# Refining a nanobody against TonB

Target, the energy transducer TonB from an unclassified Rhodoferax (possibly one domain): MSAKGTTLPSSQADYLSNPPPPYPPLSLRLNEQGKVVVRVLIGKDGLALDGNIAQSSGFDRLDRAALKAVMAWRYVPGTVDGQARDMWFDVPVHFKPPR

Starting nanobody: QVQLVESGGGLVQAGGSLRLSCAASGYTDDIIFRGWFRQAPGKEREGVAAMNLISGGALYADSVKGRFTISRDKGKNTVYLQMDSLKPEDTATYYCAARSITLGLELWKHWGQGTQVTVSS

Co-folded model of the target and the binder:
């Protein structure tokens, strides 16, 4: 493996404490569910700097909830050759009703 | 409808400072980014700074890094641009803007009327 390498950002390290988006109550009542992919620019400091919906669930309420959550999360930044860099990353968010 | 109003522009000598303000009013629930753009005569509008209102994370154009700072007052729906170490090439009309969610594309939909900043040598 070359010493040059890129590591992708992560939202999943335990110490980050990233809560899932709250399920919007009207979406639960209307049985809206699905997957949202949020494209997010993750800064070297682990903050979300920019973002947009890359893949809609088909429901605006779910899409907005996902984007708000992802924009609030903390991240492990991506690296290039061991150095933290601002990096775009796709974050999937699933809305599945509780059973 | 979102309305954005800039203030704080003016004439300043090179090396000086100005602070721009942008107050937002109206329906802002879907606005999660605020930014500053500028346009000099004969040039295209360019982004200067932007902020994710949720995280507080900020982006800057390379030409202003270290000299300009975007900030906000959450209680007043106001964002600011602190401009230090101003140069004649910073002379432009400065616009604040807001961006809401759009599927597949992110477009800055809401714009203020602009405030003039003139930096004399």
């Amino acid at each position: 493996m070359s010493a040059k390498g890129t590591t992708l950002p992560s939202s999943q390290a335990d110490y980050l404490s990233n809560p899932p988006p709250p399920y919007p109550p009207l979406s639960l009542r209307l049985n809206e569910q699905g997957k949202v992919v949020v494209r997010v620019l993750i800064g070297k400091d682990g903050l979300a700097l920019d973002g947009n919906i890359a893949q809609s669930s088909g429901f605006d309420r779910l899409d907005r909830a996902a984007l708000k959550a992802v924009m609030a999360w903390r991240y492990v930044p991506g690296t290039v050759d061991g150095q933290a860099r601002d990096m775009w990353f796709d974050v999937p968010v699933h809305f599945k009703p509780p059973r | 409808q979102v309305q954005l109003v800039e203030s704080g522009g003016g004439l300043v000598q090179a090396g000086g400072s100005l602070r721009l303000s942008c107050a937002a009013s109206g329906y802002t629930d879907d606005i999660i980014f605020r930014g500053w753009f500028r346009q000099a005569p004969g040039k295209e509008r360019e982004g200067v700074a932007a902020m994710n209102l949720i995280s507080g994370g900020a982006l800057y154009a390379d030409s202003v890094k270290g000299r300009f700072t975007i900030s906000r007052d959450k209680g007043k729906n106001t964002v600011y641009l602190q401009m230090d170490s101003l140069k004649p090439e910073d002379t432009a009309t400065y616009y604040c803007a807001a961006r809401s969610i759009t599927l597949g594309l992110e477009l800055w939909k809401h714009w203020g009327q602009g405030t003039q900043v003139t930096v004399s040598s």

The site spans a target helix (D63, R64, L67, K68, M71, A72), strands (L41, L49 to I53) and neighboring loop residues, including L47 and A48. Numbering is sequential along each chain, with no antibody scheme.

All structures and outcomes here are computed predictions, not experimental measurements. Each mutant carries swaps in the nanobody and is compared with the baseline, the best design so far.

## 1. Positions 54, 102 and 104

Problem: In CDR2, I54 rests on target K68, M71 and A72. In CDR3, T102 has no stable contact and G104 grazes target I53. Is predicted binding lost with I54->V, T102->M and G104->S?

Solution: No, it's preserved, but the baseline stays. V54 keeps only target A72, M102 reaches target R64, and S104 makes no lasting contact. Gains and losses may cancel.

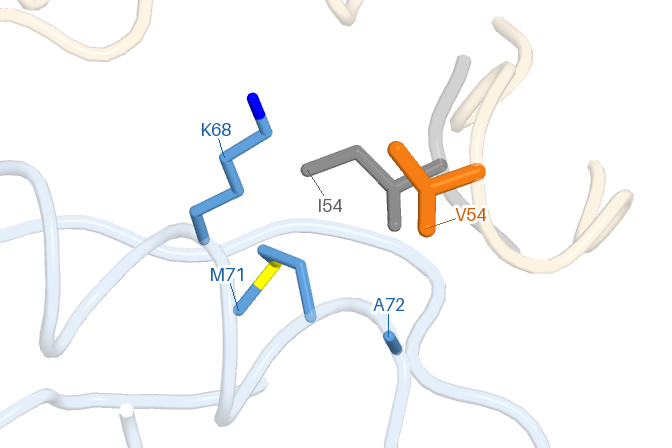
I54->V beside target K68, M71 and A72, with the old side chain gray, the new one orange and target residues blue. Here and below, any dashes link polar atoms that lie close in one sampled model; the description keeps to bonds found in a majority of the models.

## 2. Positions 59 and 99

Problem: L59 in CDR2 lies against target L41 and L49, and R99 in CDR3 forms a salt bridge with target D50. How would you describe the predicted impact of L59->R and R99->F on binding?

Solution: Strongly negative, most likely. No reliable pose emerges. Either putting charge on a greasy patch or removing the salt bridge could be responsible.

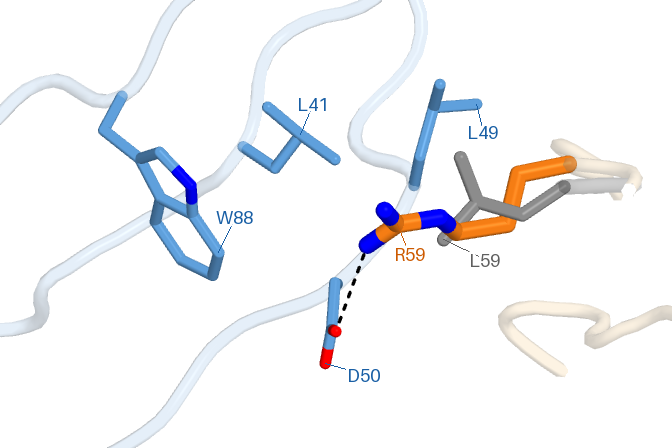
L59->R with target L41, L49, D50 and W88.

## 3. Positions 33 and 57

Problem: F33 in CDR1 presses on target D50 and M71, while G57 in CDR2 skims target L47, A48 and L49. Would F33->M and G57->F make the modelled binding worse or better?

Solution: Much worse, with no dependable placement. Methionine may fill the ring's space poorly, or position 57 may lack room for phenylalanine.

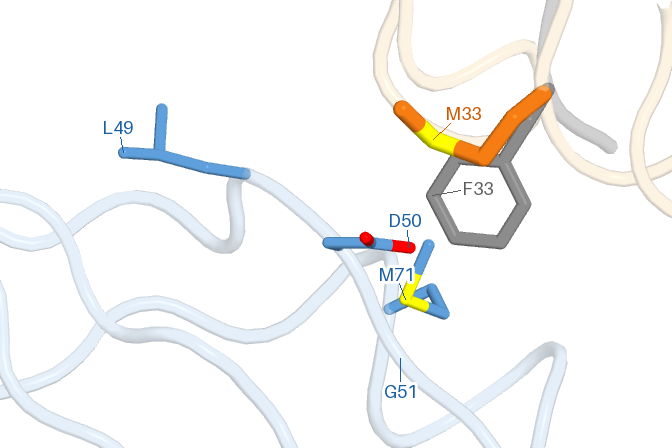
F33->M with target L49, D50, G51 and M71.

## 4. Positions 33, 52 and 99

Problem: Binder N52, in CDR2, hydrogen-bonds to the backbone of target A48 and M71. F33 touches target D50 and M71, and R99 pairs with that same aspartate. What is the expected affinity change for F33->Y, N52->D and R99->S?

Solution: A large decrease, and the pose is uncertain. Aspartate lacks asparagine's side-chain hydrogen-bond donor and serine lacks arginine's charge, so several causes are plausible.

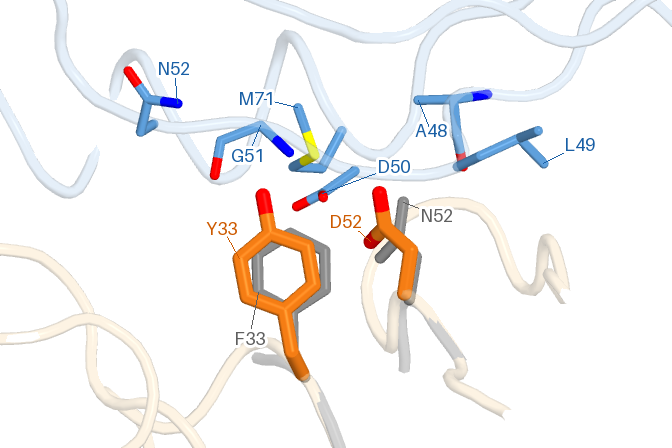
F33->Y and N52->D overlaid on the baseline pose, near target A48, D50 and M71.

## 5. Positions 33 and 52

Problem: Binder F33 and N52 both meet target M71, with N52 bonded to its backbone. Is predicted binding lost with F33->Y and N52->R?

Solution: Yes, it declines sharply, with no convincing pose even though R99 remains. Arginine may be too long for asparagine's niche, or tyrosine's hydroxyl may not fit.

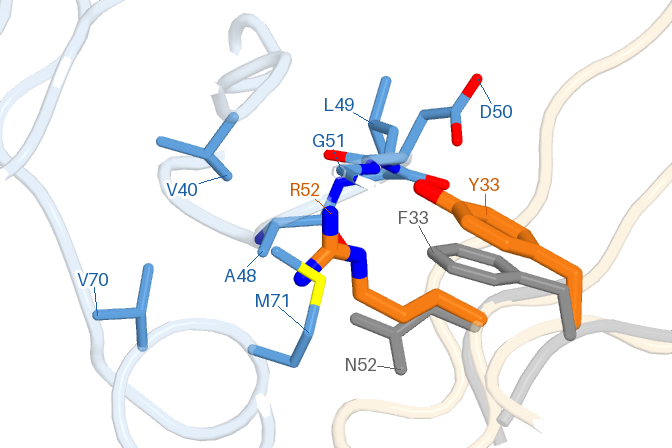
N52->R and F33->Y overlaid on the baseline pose, near target A48, D50 and M71.

## 6. Position 54

Problem: I54 sits on the target helix at K68, M71 and A72. How would you describe the predicted impact of I54->Y on binding?

Solution: Positive, most likely, and this mutant becomes the baseline. Y54 touches the same residues. Its broad ring probably covers their nonpolar surfaces, including the lysine's hydrocarbon stem, more fully.

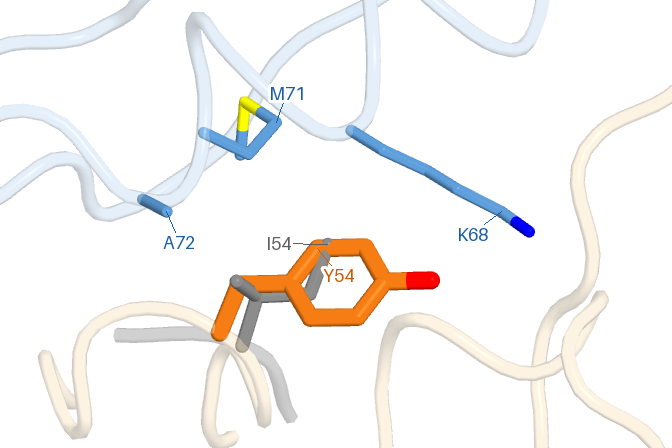
I54->Y against target K68, M71 and A72.

## 7. Positions 54, 55 and 56

Problem: In CDR2, Y54 covers target K68, M71 and A72, S55 hydrogen-bonds to the target A48 backbone, and G56 brushes target L47. Would Y54->G, S55->N and G56->D make the modelled binding worse or better?

Solution: Much worse. N55 touches target L47 and bonds to the backbone of A48 and M71, but G54 scarcely reaches the helix and D56 finds no partner. Lost helix coverage is a likely cause, though it isn't isolated.

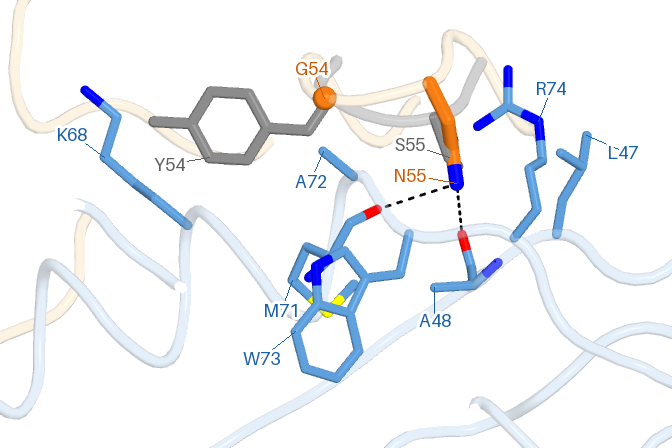
S55->N and Y54->G with target L47, A48, K68, M71 and A72.

## 8. Position 99

Problem: R99 makes the salt bridge to target D50. What is the expected affinity change for R99->Y?

Solution: A large decrease. Y99 holds no lasting contact. As the only swap, it suggests that this charge pair is a key anchor.

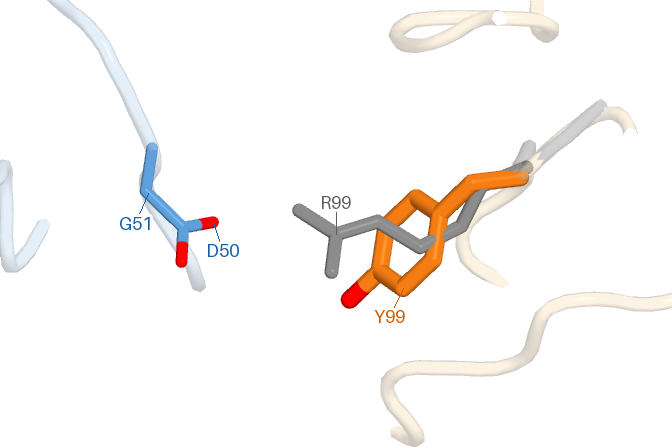
R99->Y near target D50 and G51.

## 9. Position 106

Problem: E106 in CDR3 touched target N52 at the start but has no stable contact in this baseline. Is predicted binding lost with E106->P?

Solution: No, it's preserved, and the baseline is unchanged. P106 also stays off the target, which probably explains the tolerance. Binder R99 adds a hydrogen bond to the target G51 backbone, without evident benefit.

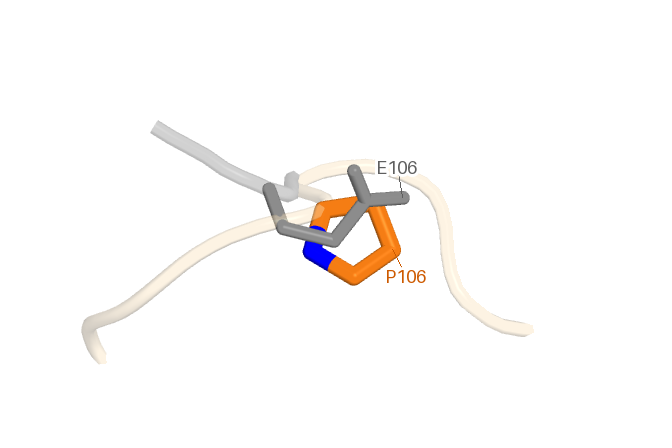
E106->P, with no target residue close enough to draw.

## 10. Positions 59 and 99

Problem: L59 leans on target L41 and L49, and R99 pairs with target D50. How would you describe the predicted impact of L59->P and R99->K on binding?

Solution: Strongly negative, most likely. K99 keeps the salt bridge, while P59 retains only target L49. Proline may also strain the nanobody's backbone, and lysine may be an imperfect stand-in for arginine.

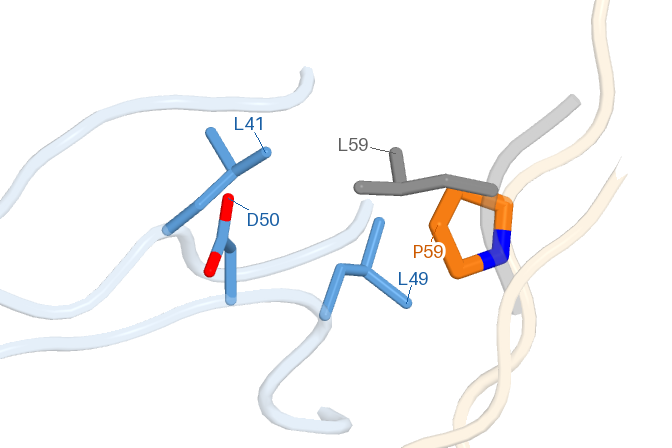
L59->P with target L41, L49 and D50.

## 11. Position 55

Problem: S55 hydrogen-bonds to the backbone of target A48. Would S55->I make the modelled binding worse or better?

Solution: Much worse, with no trustworthy pose. Isoleucine's branched side chain cannot hydrogen-bond and probably crowds a spot suited to small polar groups.

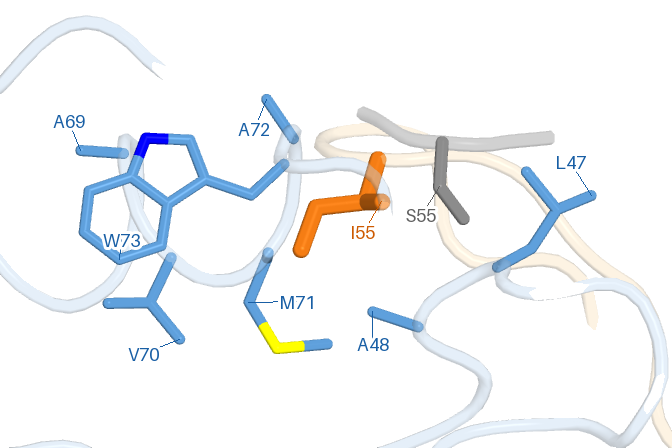
S55->I overlaid on the baseline pose, near target L47, A48 and M71.

## 12. Positions 33, 54 and 57

Problem: F33 contacts target D50 and M71, Y54 covers target K68, M71 and A72, and G57 skims target L47 to L49. What is the expected affinity change for F33->V, Y54->R and G57->T?

Solution: A large decrease, and the nanobody cannot be placed reliably. Valine could leave a gap, arginine could repel target K68, and threonine could crowd the interface.

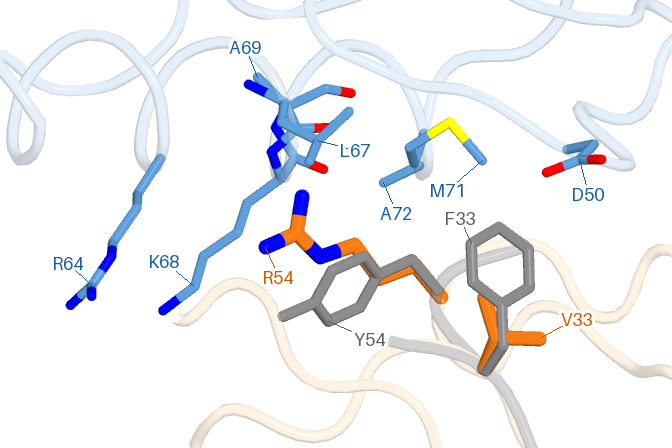
Y54->R and F33->V overlaid on the baseline pose, near target D50, K68, M71 and A72.

## 13. Positions 99 and 103

Problem: R99 pairs with target D50. L103 in CDR3, initially against target S56, now has no stable contact. Is predicted binding lost with R99->K and L103->I?

Solution: Yes, it declines, although K99 keeps the salt bridge and I103 reaches target D63. The contacts don't explain this. Lysine also featured in mutant 10, so arginine's broad, flat tip may matter beyond its charge.

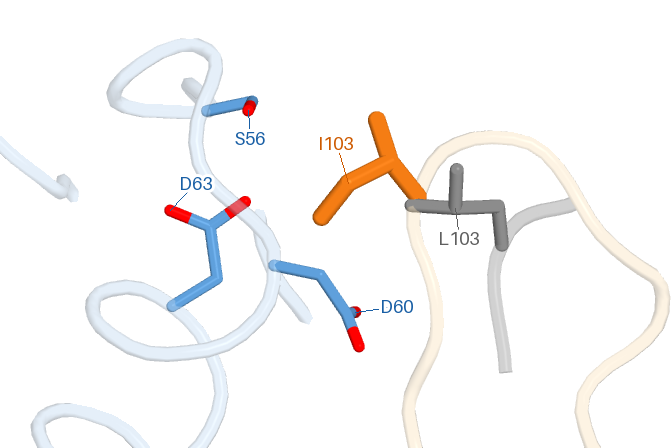
L103->I near target S56, D60 and D63.

## 14. Position 101

Problem: I101 in CDR3 rests on target L67. How would you describe the predicted impact of I101->S on binding?

Solution: Negligible, most likely, so the baseline stands. S101 only grazes target R64 and L67. The old contact may contribute little, or new ones, from binder S55 to target L47 and binder R99 to target G51, may compensate.

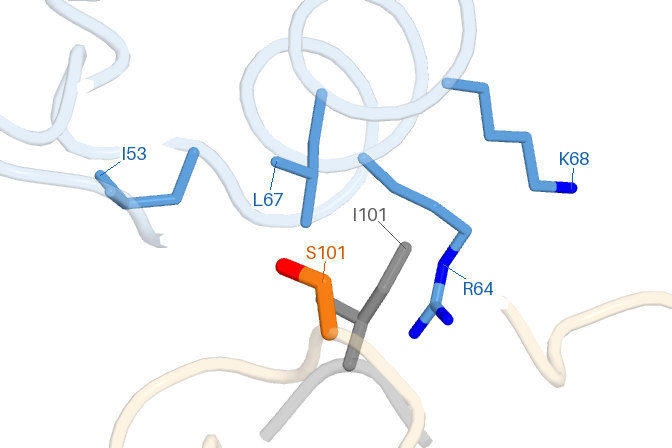
I101->S with target I53, R64, L67 and K68.

## 15. Positions 33, 52 and 55

Problem: F33 touches target D50 and M71, while binder N52 and S55 both bond to the target A48 backbone. Would F33->Y, N52->R and S55->N make the modelled binding worse or better?

Solution: Much worse, with no credible pose. The first two swaps fared similarly in mutant 5, and N55 doesn't rescue them.

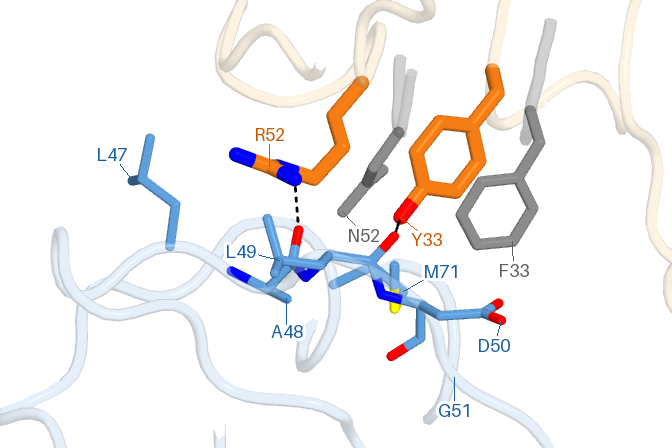
N52->R and F33->Y near target A48, D50 and M71.

## 16. Positions 55, 103 and 106

Problem: S55 bonds to the target A48 backbone, while L103 and E106 lack stable contacts. What is the expected affinity change for S55->N, L103->I and E106->P?

Solution: An increase, and all three swaps enter the baseline. N55 keeps the bond and adds target L47, I103 settles on target I53, D63 and R64, and P106 stays clear. Binder F33 gains target L49 as binder L59 loses it, and R99 bonds to the target G51 backbone. Wider CDR3 contact may help, but no single swap can claim the gain.

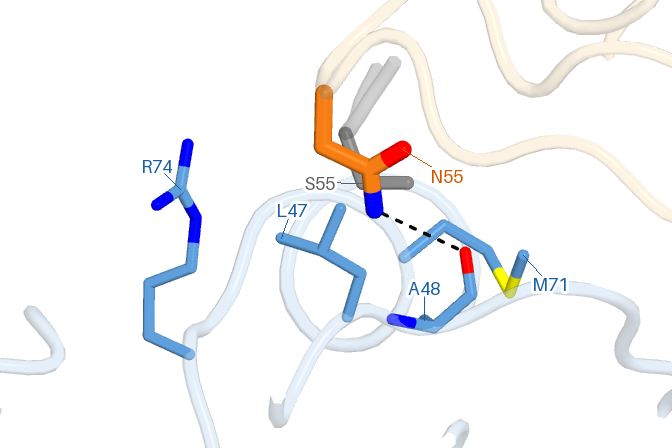
S55->N with target L47, A48, M71 and R74.

## 17. Positions 54 and 55

Problem: Y54 covers target K68, M71 and A72, and N55 touches target L47 and bonds to the A48 backbone. Is predicted binding lost with Y54->L and N55->S?

Solution: No, it's gained, and both swaps are kept. L54 meets the same helix residues, and S55 keeps the bond while releasing target L47. Leucine may fit the helix more snugly, though the return to serine could also contribute.

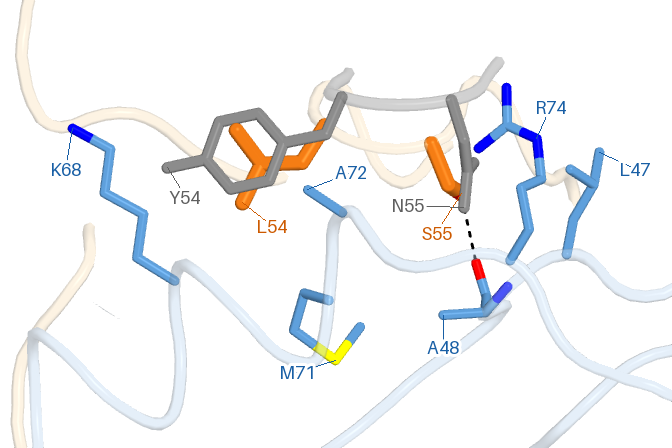
Y54->L and N55->S with target L47, A48, K68, M71 and A72.

## What this target wants

Mutant 17 is the best design, carrying I54->L, L103->I and E106->P. It is predicted to bind far better than the start, with a confidently modelled interface.

Final sequence: QVQLVESGGGLVQAGGSLRLSCAASGYTDDIIFRGWFRQAPGKEREGVAAMNLLSGGALYADSVKGRFTISRDKGKNTVYLQMDSLKPEDTATYYCAARSITIGLPLWKHWGQGTQVTVSS

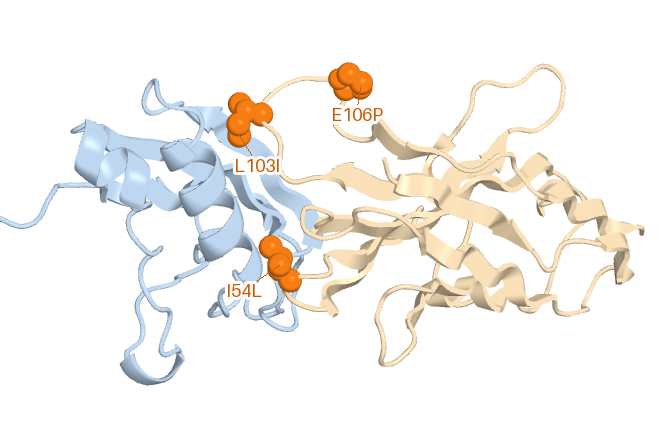
The final complex, with the target pale blue, the binder pale orange and side chains that differ from the start as orange spheres.

The predictions favor a polar core. Binder R99 pairs with target D50 and bonds to the G51 backbone, while binder N52 and a small polar residue at 55, serine or asparagine, hydrogen-bond to the target backbone around A48 and M71.

Around that core, they favor nonpolar cover: leucine or tyrosine at binder 54 over target K68, M71 and A72, binder F33 on target L49, D50 and M71, and binder L59 on target L41 and L49. Binder I103 adds contact with target D63 and R64, while binder positions 101 and 106 appear forgiving.

The clearest things to avoid are tyrosine at binder 99 and isoleucine at 55, each unfavorable alone. Mutants with lysine at 99, glycine or arginine at 54, or any replacement tried at 33, 52, 57 or 59 also have poorer predicted binding, though those swaps always came with others.